Our target was phenylacetic acid degradation b from Anaerolineae, or possibly one domain of it: MAIQYDVFARKAHPEFLEQIGSVEVAEAADVRQAMLAAFGPEQAWLEMLAVPRQAVITVFSEQQEMAQ

Our starting design was an 88-residue minibinder: SEEYKRVKVREVEIVFVNVNGKIVPLFIPREEGGEKEVLLADVRANLKQNEEALAILEAEPELSEEVKELIRKAREVAEEYREILREQ

This is the structural model for those sequences.
């Protein structure tokens, strides 16, 4: 069972946190290693954040054109 | 330089909101947070990022009550940051 995390990062203090990609891991404990493997060494970034996909808040209502 | 000047702000936390497939960060007050020294450059960047996220959110025709509350909190941070920047 895989858990998807969206990854945001910036290189310097005046920069925005921007989505740079995502990683998929079996356990939350693997996230740091997966991020560094995918997006480069810790020294390349000022800040990296991993947000579990389920923690992202969806803006619009549940009214969608999806069949049940 | 002025970019590395430090100012006191209320602690914030970041929440992430999905707007039609685009995930944007919002800065809101941290619950039970105190004040924290931060770089003035970060105050400018976080304000601009909050303003851009708010513009995207406010363009949506229908918002849940949860998202409306996040918008209110993010506007609160934005106004505090504008005030700090006006004082510089």
């Amino acid at each position: 069972m895989a858990i998807q995390y969206d990854v945001f990062a910036r290189k310097a203090h005046p920069e925005f946190l921007e989505q740079i990609g995502s990683v998929e891991v079996a356990e939350a404990a693997d996230v740091r290693q997966a991020m560094l493997a995918a997006f480069g060494p810790e020294q390349a970034w000022l800040e990296m954040l991993a947000v579990p996909r389920q923690a992202v808040i969806t803006v619009f209502s549940e009214q969608q054109e999806m069949a049940q | 330089s002025e970019e590395y000047k430090r100012v006191k702000v209320r602690e914030v936390e970041i929440v992430f909101v999905n707007v039609n497939g685009k995930i944007v960060p919002l800065f809101i007050p941290r619950e039970e947070g105190g004040e924290k020294e931060v770089l003035l450059a970060d105050v400018r960047a976080n304000l601009k990022q909050n303003e851009e996220a708010l513009a995207i959110l406010e363009a949506e025709p229908e918002l849940s009550e949860e998202v409306k509350e996040l918008i209110r909190k993010a506007r609160e941070v934005a106004e505090e940051y504008r005030e700090i920047l006006r004082e510089q």

At the site, the binder's second strand paired backbone to backbone with target I57 and V59, and laid its F16 against target F8 and V51. The binder's first helix followed the target loop from H13 to L17. Every structure and effect here was computed rather than measured, with outcomes judged at the predicted interface. Each mutant was built on, and compared with, the best design so far, which we'll call the baseline.

Under A45->M/Q49->V, the interface was predicted to become weaker. Binder A45 had rested on target P14, while binder Q49 lay against target F16 and hydrogen-bonded to the backbone of target L17. Valine's side chain could not make that bond, and methionine may have crowded the loop, but the mutant could not be placed reliably enough to tell.

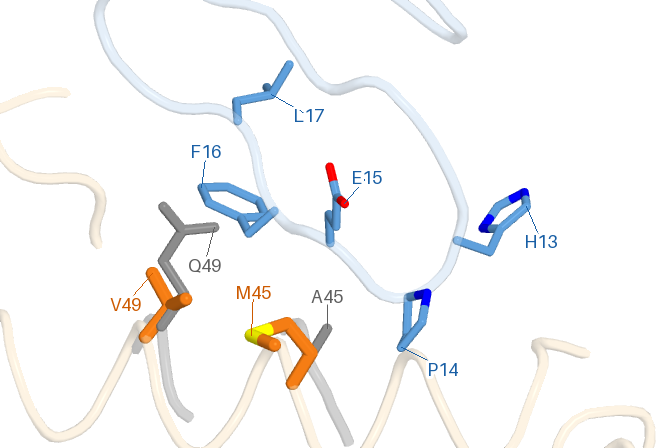
A45->M/Q49->V beside target residues H13 to L17, with old side chains in gray, new ones in orange and the target's in blue. Here and below, any dashes link polar atoms that lie close in one sampled model; some don't hold up in repeat predictions, and the text doesn't count them.

With L39->H on the binder, predicted binding went up, giving a new baseline. Both side chains, on the fourth strand, leaned on target H13. Binder A41 now also touched target H13 and P14, while binder E60 left target V59. A polar ring perhaps settled better against this loop.

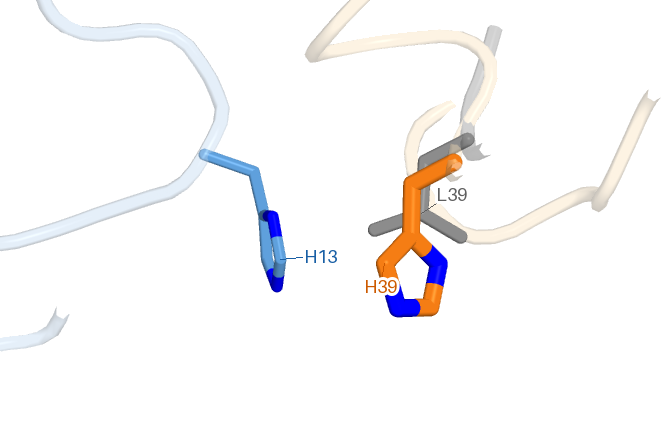
L39->H beside target H13.

Swapped into the baseline, E2->L/V17->L boosted predicted binding and was kept. Binder position 2 had no lasting contact either way. On the second strand, the baseline's valine touched target I57, whereas leucine reached both I57 and V59. That longer hydrophobic reach was the likelier cause, though it was never tested alone.

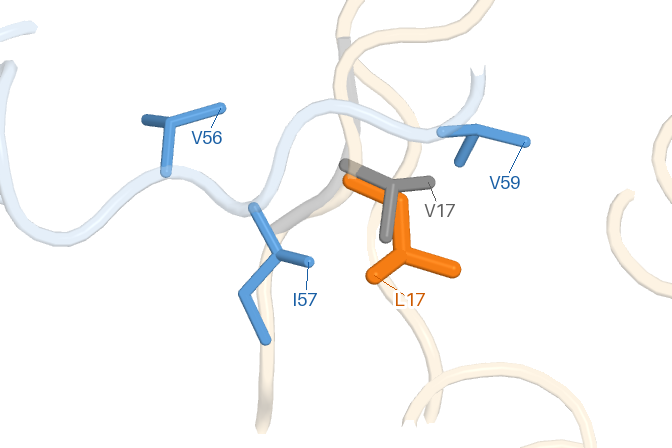
V17->L beside target V56, I57 and V59.

Under A45->L/K48->R/E52->A, the modelled interface became far weaker. Along the binder's first helix, A45 had met target P14, and K48 and E52 had met target F16. No dependable arrangement emerged, so crowding by leucine and lost packing with alanine remained guesses.

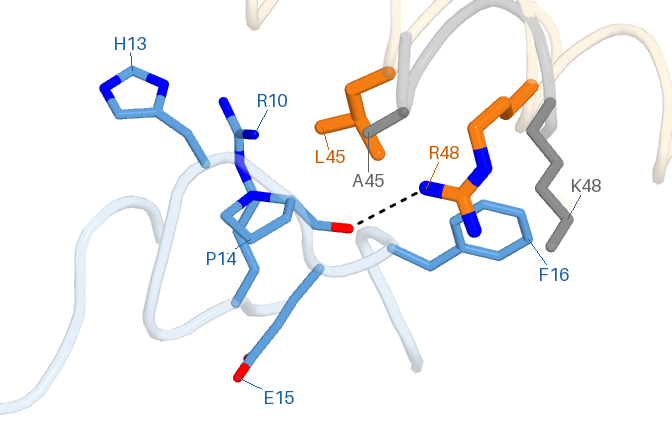
A45->L/K48->R beside target R10 and H13 to F16.

With F16->V/E62->R on the binder, predicted binding went down. Valine still touched target F8 and V51 and added V56, which binder I23 lost. Arginine, in a binder loop, traded a like-charge encounter with target E62 for a salt bridge to target E65. That apparently favorable trade may have been outweighed by losing the aromatic ring.

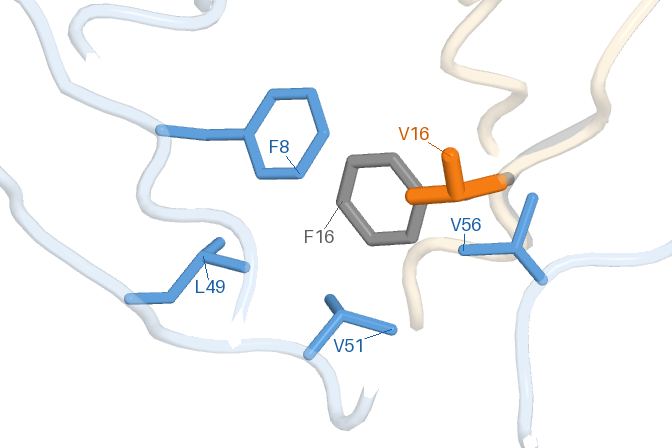
F16->V beside target F8, L49, V51 and V56.

Introduced into the baseline, P25->D/E60->Q/E62->Y severely impaired predicted binding. Binder P25 had only grazed target L17, binder E60 had brushed target V59 and F60, and binder E62 had sat near a like charge. These marginal contacts did not explain why the mutant found no convincing placement.

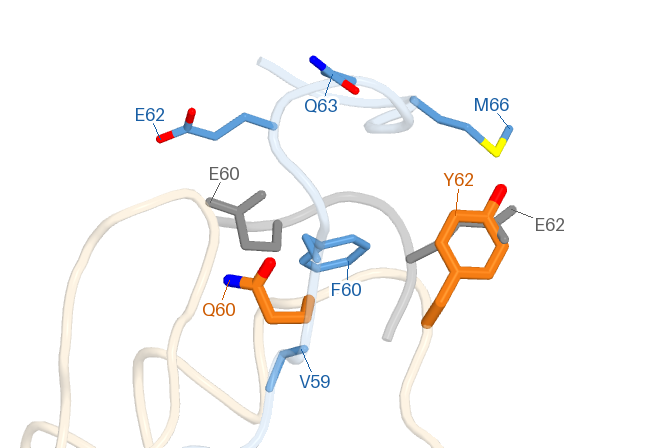
E60->Q/E62->Y beside target V59, F60, E62, Q63 and M66.

Under F16->A alone, the predicted interface became far weaker. Alanine kept the backbone hydrogen bond to target I57 and still touched V51, but no longer reached F8, and binder I23 again lost target V56. Strand pairing seemed insufficient without a large side chain covering this hydrophobic patch.

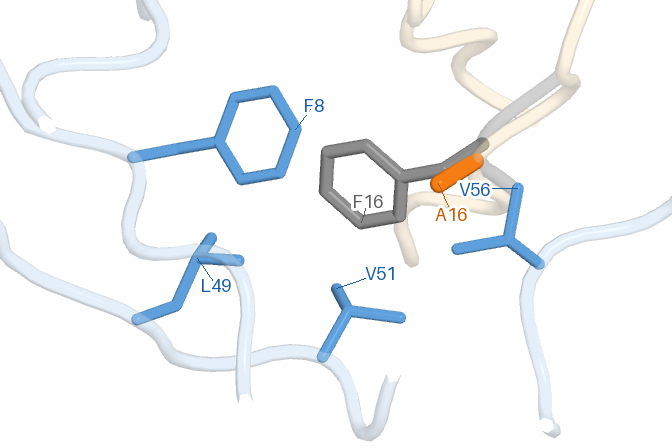
F16->A beside target F8, L49, V51 and V56.

With F27->W/K36->R on the binder, predicted binding rose, and both mutations were carried forward. On the third strand, tryptophan reached target L17, where phenylalanine had made no consistent contact. Binder position 36 had no stable target partner before or after, so the larger ring was the plausible, though unisolated, contributor.

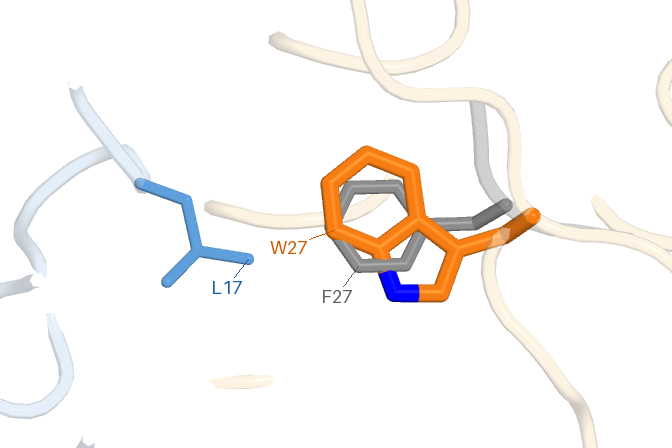
F27->W beside target L17.

Swapped into that baseline, F16->A/N18->D sharply impaired predicted binding. The backbone bonds to target I57 and V59 survived, but alanine touched neither F8 nor V51 on the target. New contacts from binder I14, P25 and E66 apparently could not compensate. The result echoed alanine alone, leaving aspartate's share unknown.

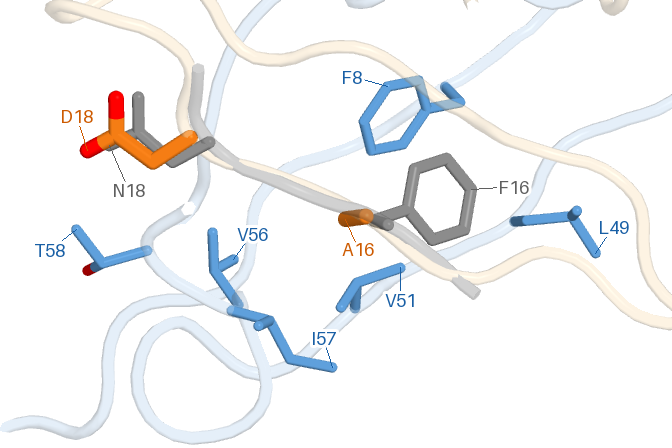
F16->A/N18->D beside target F8, L49, V51 and V56 to T58.

Under K48->R/E52->M, the predicted interface became neither clearly stronger nor weaker, and the baseline stood. Both new side chains lay against target F16, as the old ones had. Their long carbon segments probably offered that ring a similar surface.

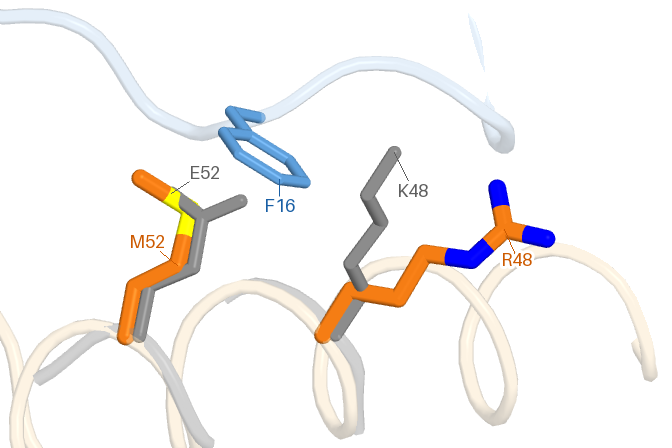
K48->R/E52->M beside target F16.

With N20->I/A41->H on the binder, predicted binding fell steeply. Binder N20, in a loop, had touched target F60, and binder A41 had touched target H13. Isoleucine might have strained the loop, or histidine fitted poorly, but there was no trustworthy model of the complex to decide from.

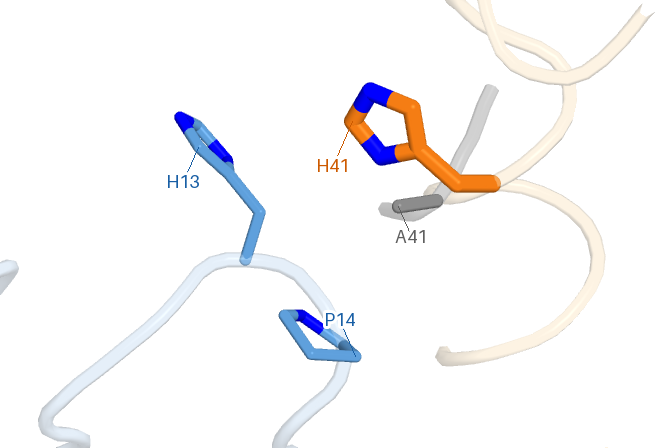
A41->H beside target H13 and P14.

Placed in the baseline, F16->E/E66->L greatly impaired predicted binding. The mutant had no reliable position on the target. Binder E66, on the second helix, had only skimmed target I57, so suspicion fell on putting a charge where the binder's phenylalanine had covered target F8 and V51.

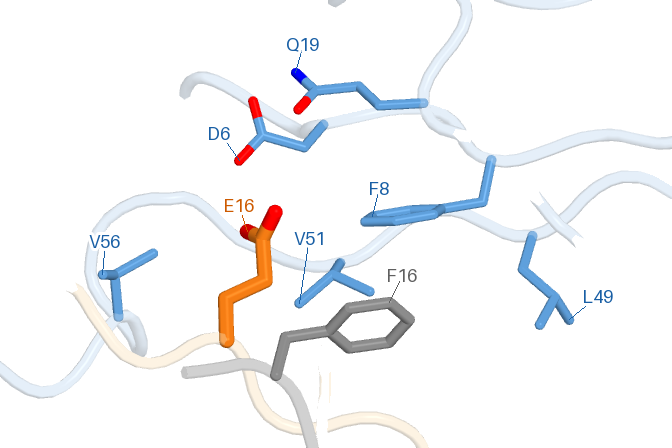
F16->E beside target D6, F8, Q19, L49, V51 and V56.

Under A45->V/L63->I, the computed interface stayed about as strong, and neither mutation was kept. Valine extended the contact with target P14 to E15 and F16, while binder loop position 63 still just brushed target V59. Touching more residues brought no evident benefit.

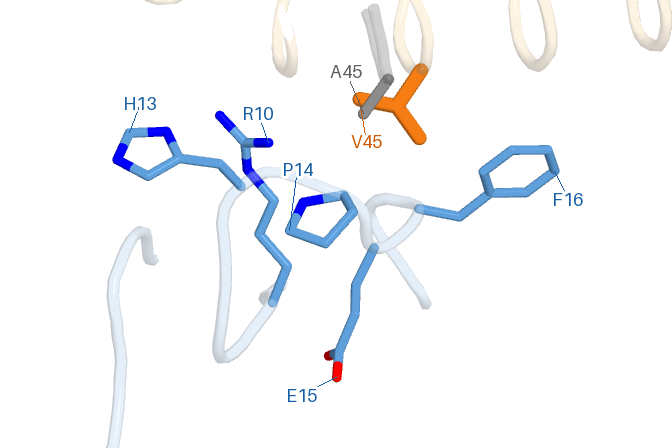
A45->V beside target R10 and H13 to F16.

With N18->E/A41->E/E52->Q on the binder, predicted binding went up, and all three entered the baseline. Binder position 18 kept its backbone bonds to target I57 and V59, position 41 stayed on target H13, and position 52 stayed on target F16. These unchanged contacts did not explain the gain, although the redistribution of charge may have mattered.

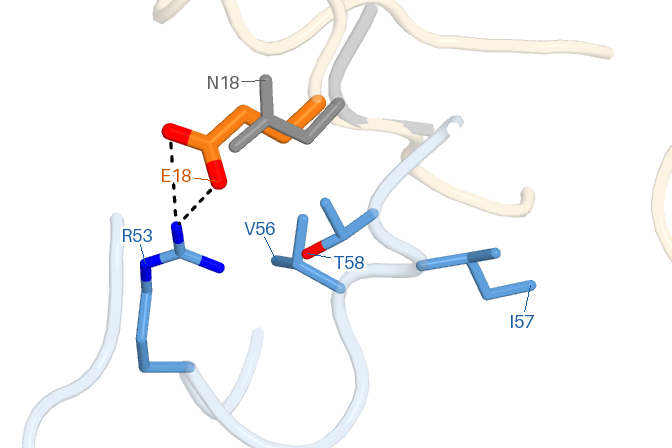
N18->E beside target R53, V56, I57 and T58.

Swapped into the baseline alone, Q49->V badly impaired predicted binding. Valine still met target F16, but the hydrogen bond to the backbone of target L17 vanished. Binder W27, D42 and A45 also lost their packing against target L17, H13 and P14, respectively. The glutamine's amide thus appeared to hold this whole face against the loop.

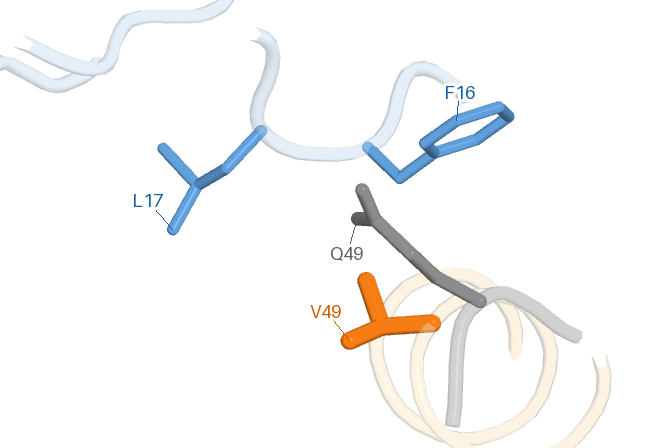
Q49->V beside target F16 and L17.

Under E18->K/Q49->L/V67->I, the interface was predicted to become far weaker. Lysine preserved the strand pairing, and isoleucine stayed on target V59. Leucine touched target F16 but lacked the hydrogen bond to target L17, and binder W27 and Q52 lost their contacts. This resembled the valine mutant, though the charge reversal could also have contributed.

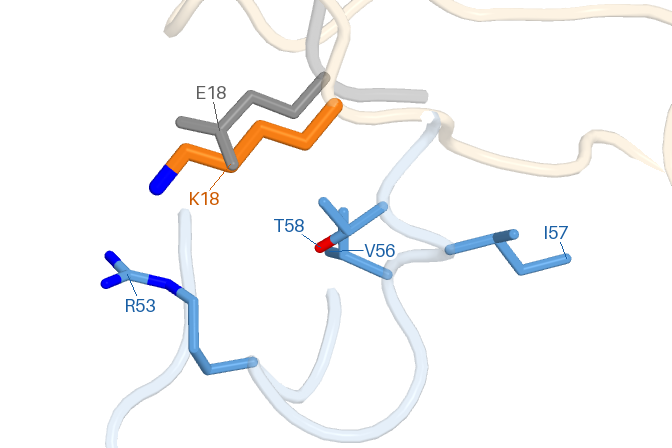
E18->K beside target R53, V56, I57 and T58.

With L17->W on the binder, predicted binding dropped sharply. Tryptophan still lay against target I57 and V59, but binder I23 picked up target R53 and binder W27 lost target L17. The bulky ring may have shifted how the binder's sheet sat.

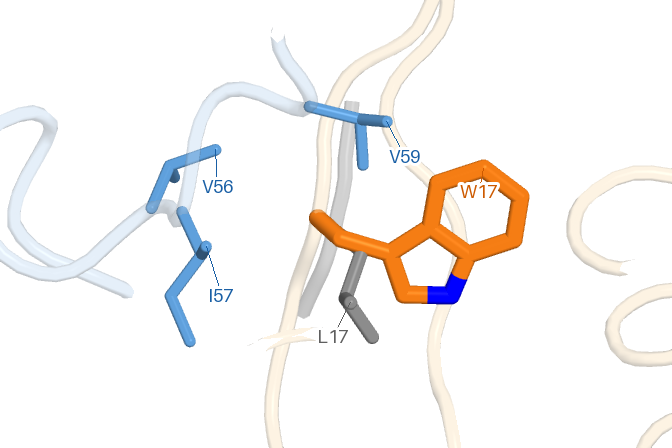
Binder L17->W beside target V56, I57 and V59.

The best design overall carried E2->L/V17->L/N18->E/F27->W/K36->R/L39->H/A41->E/E52->Q and was predicted to bind far better than the start: SLEYKRVKVREVEIVFLEVNGKIVPLWIPREEGGEREVHLEDVRANLKQNEQALAILEAEPELSEEVKELIRKAREVAEEYREILREQ

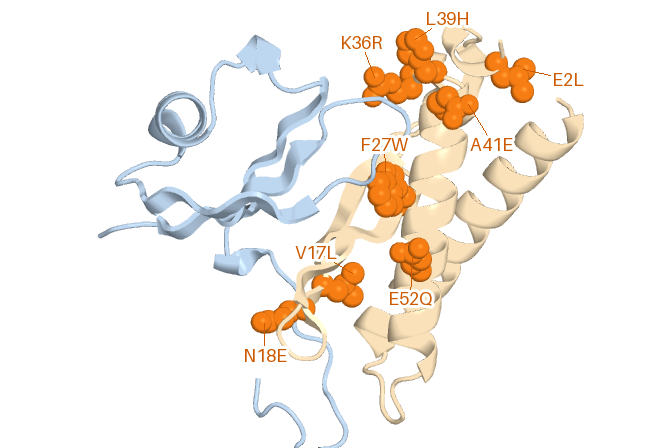
The final complex, with the target in pale blue, the binder in pale orange and side chains that differ from the start as orange spheres.

So what did this target want? The predictions favored a binder strand paired with target I57 and V59, carrying phenylalanine at position 16 to cover target F8 and V51, and a medium-sized hydrophobic residue, leucine, at 17. Along the target loop, they favored glutamine at binder position 49 for its hydrogen bond, histidine at 39 against target H13, and probably tryptophan at 27 against target L17. The best design also retained the salt bridge from binder D42 to target R10, though D42 was never varied.

Binder positions 48 and 52 tolerated other long side chains, and 45 tolerated valine, while larger residues there appeared only in combinations predicted to bind worse. The clearest things the predictions disfavored in the binder were a small or charged residue at 16, tryptophan at 17, and a hydrophobic replacement for the glutamine at 49.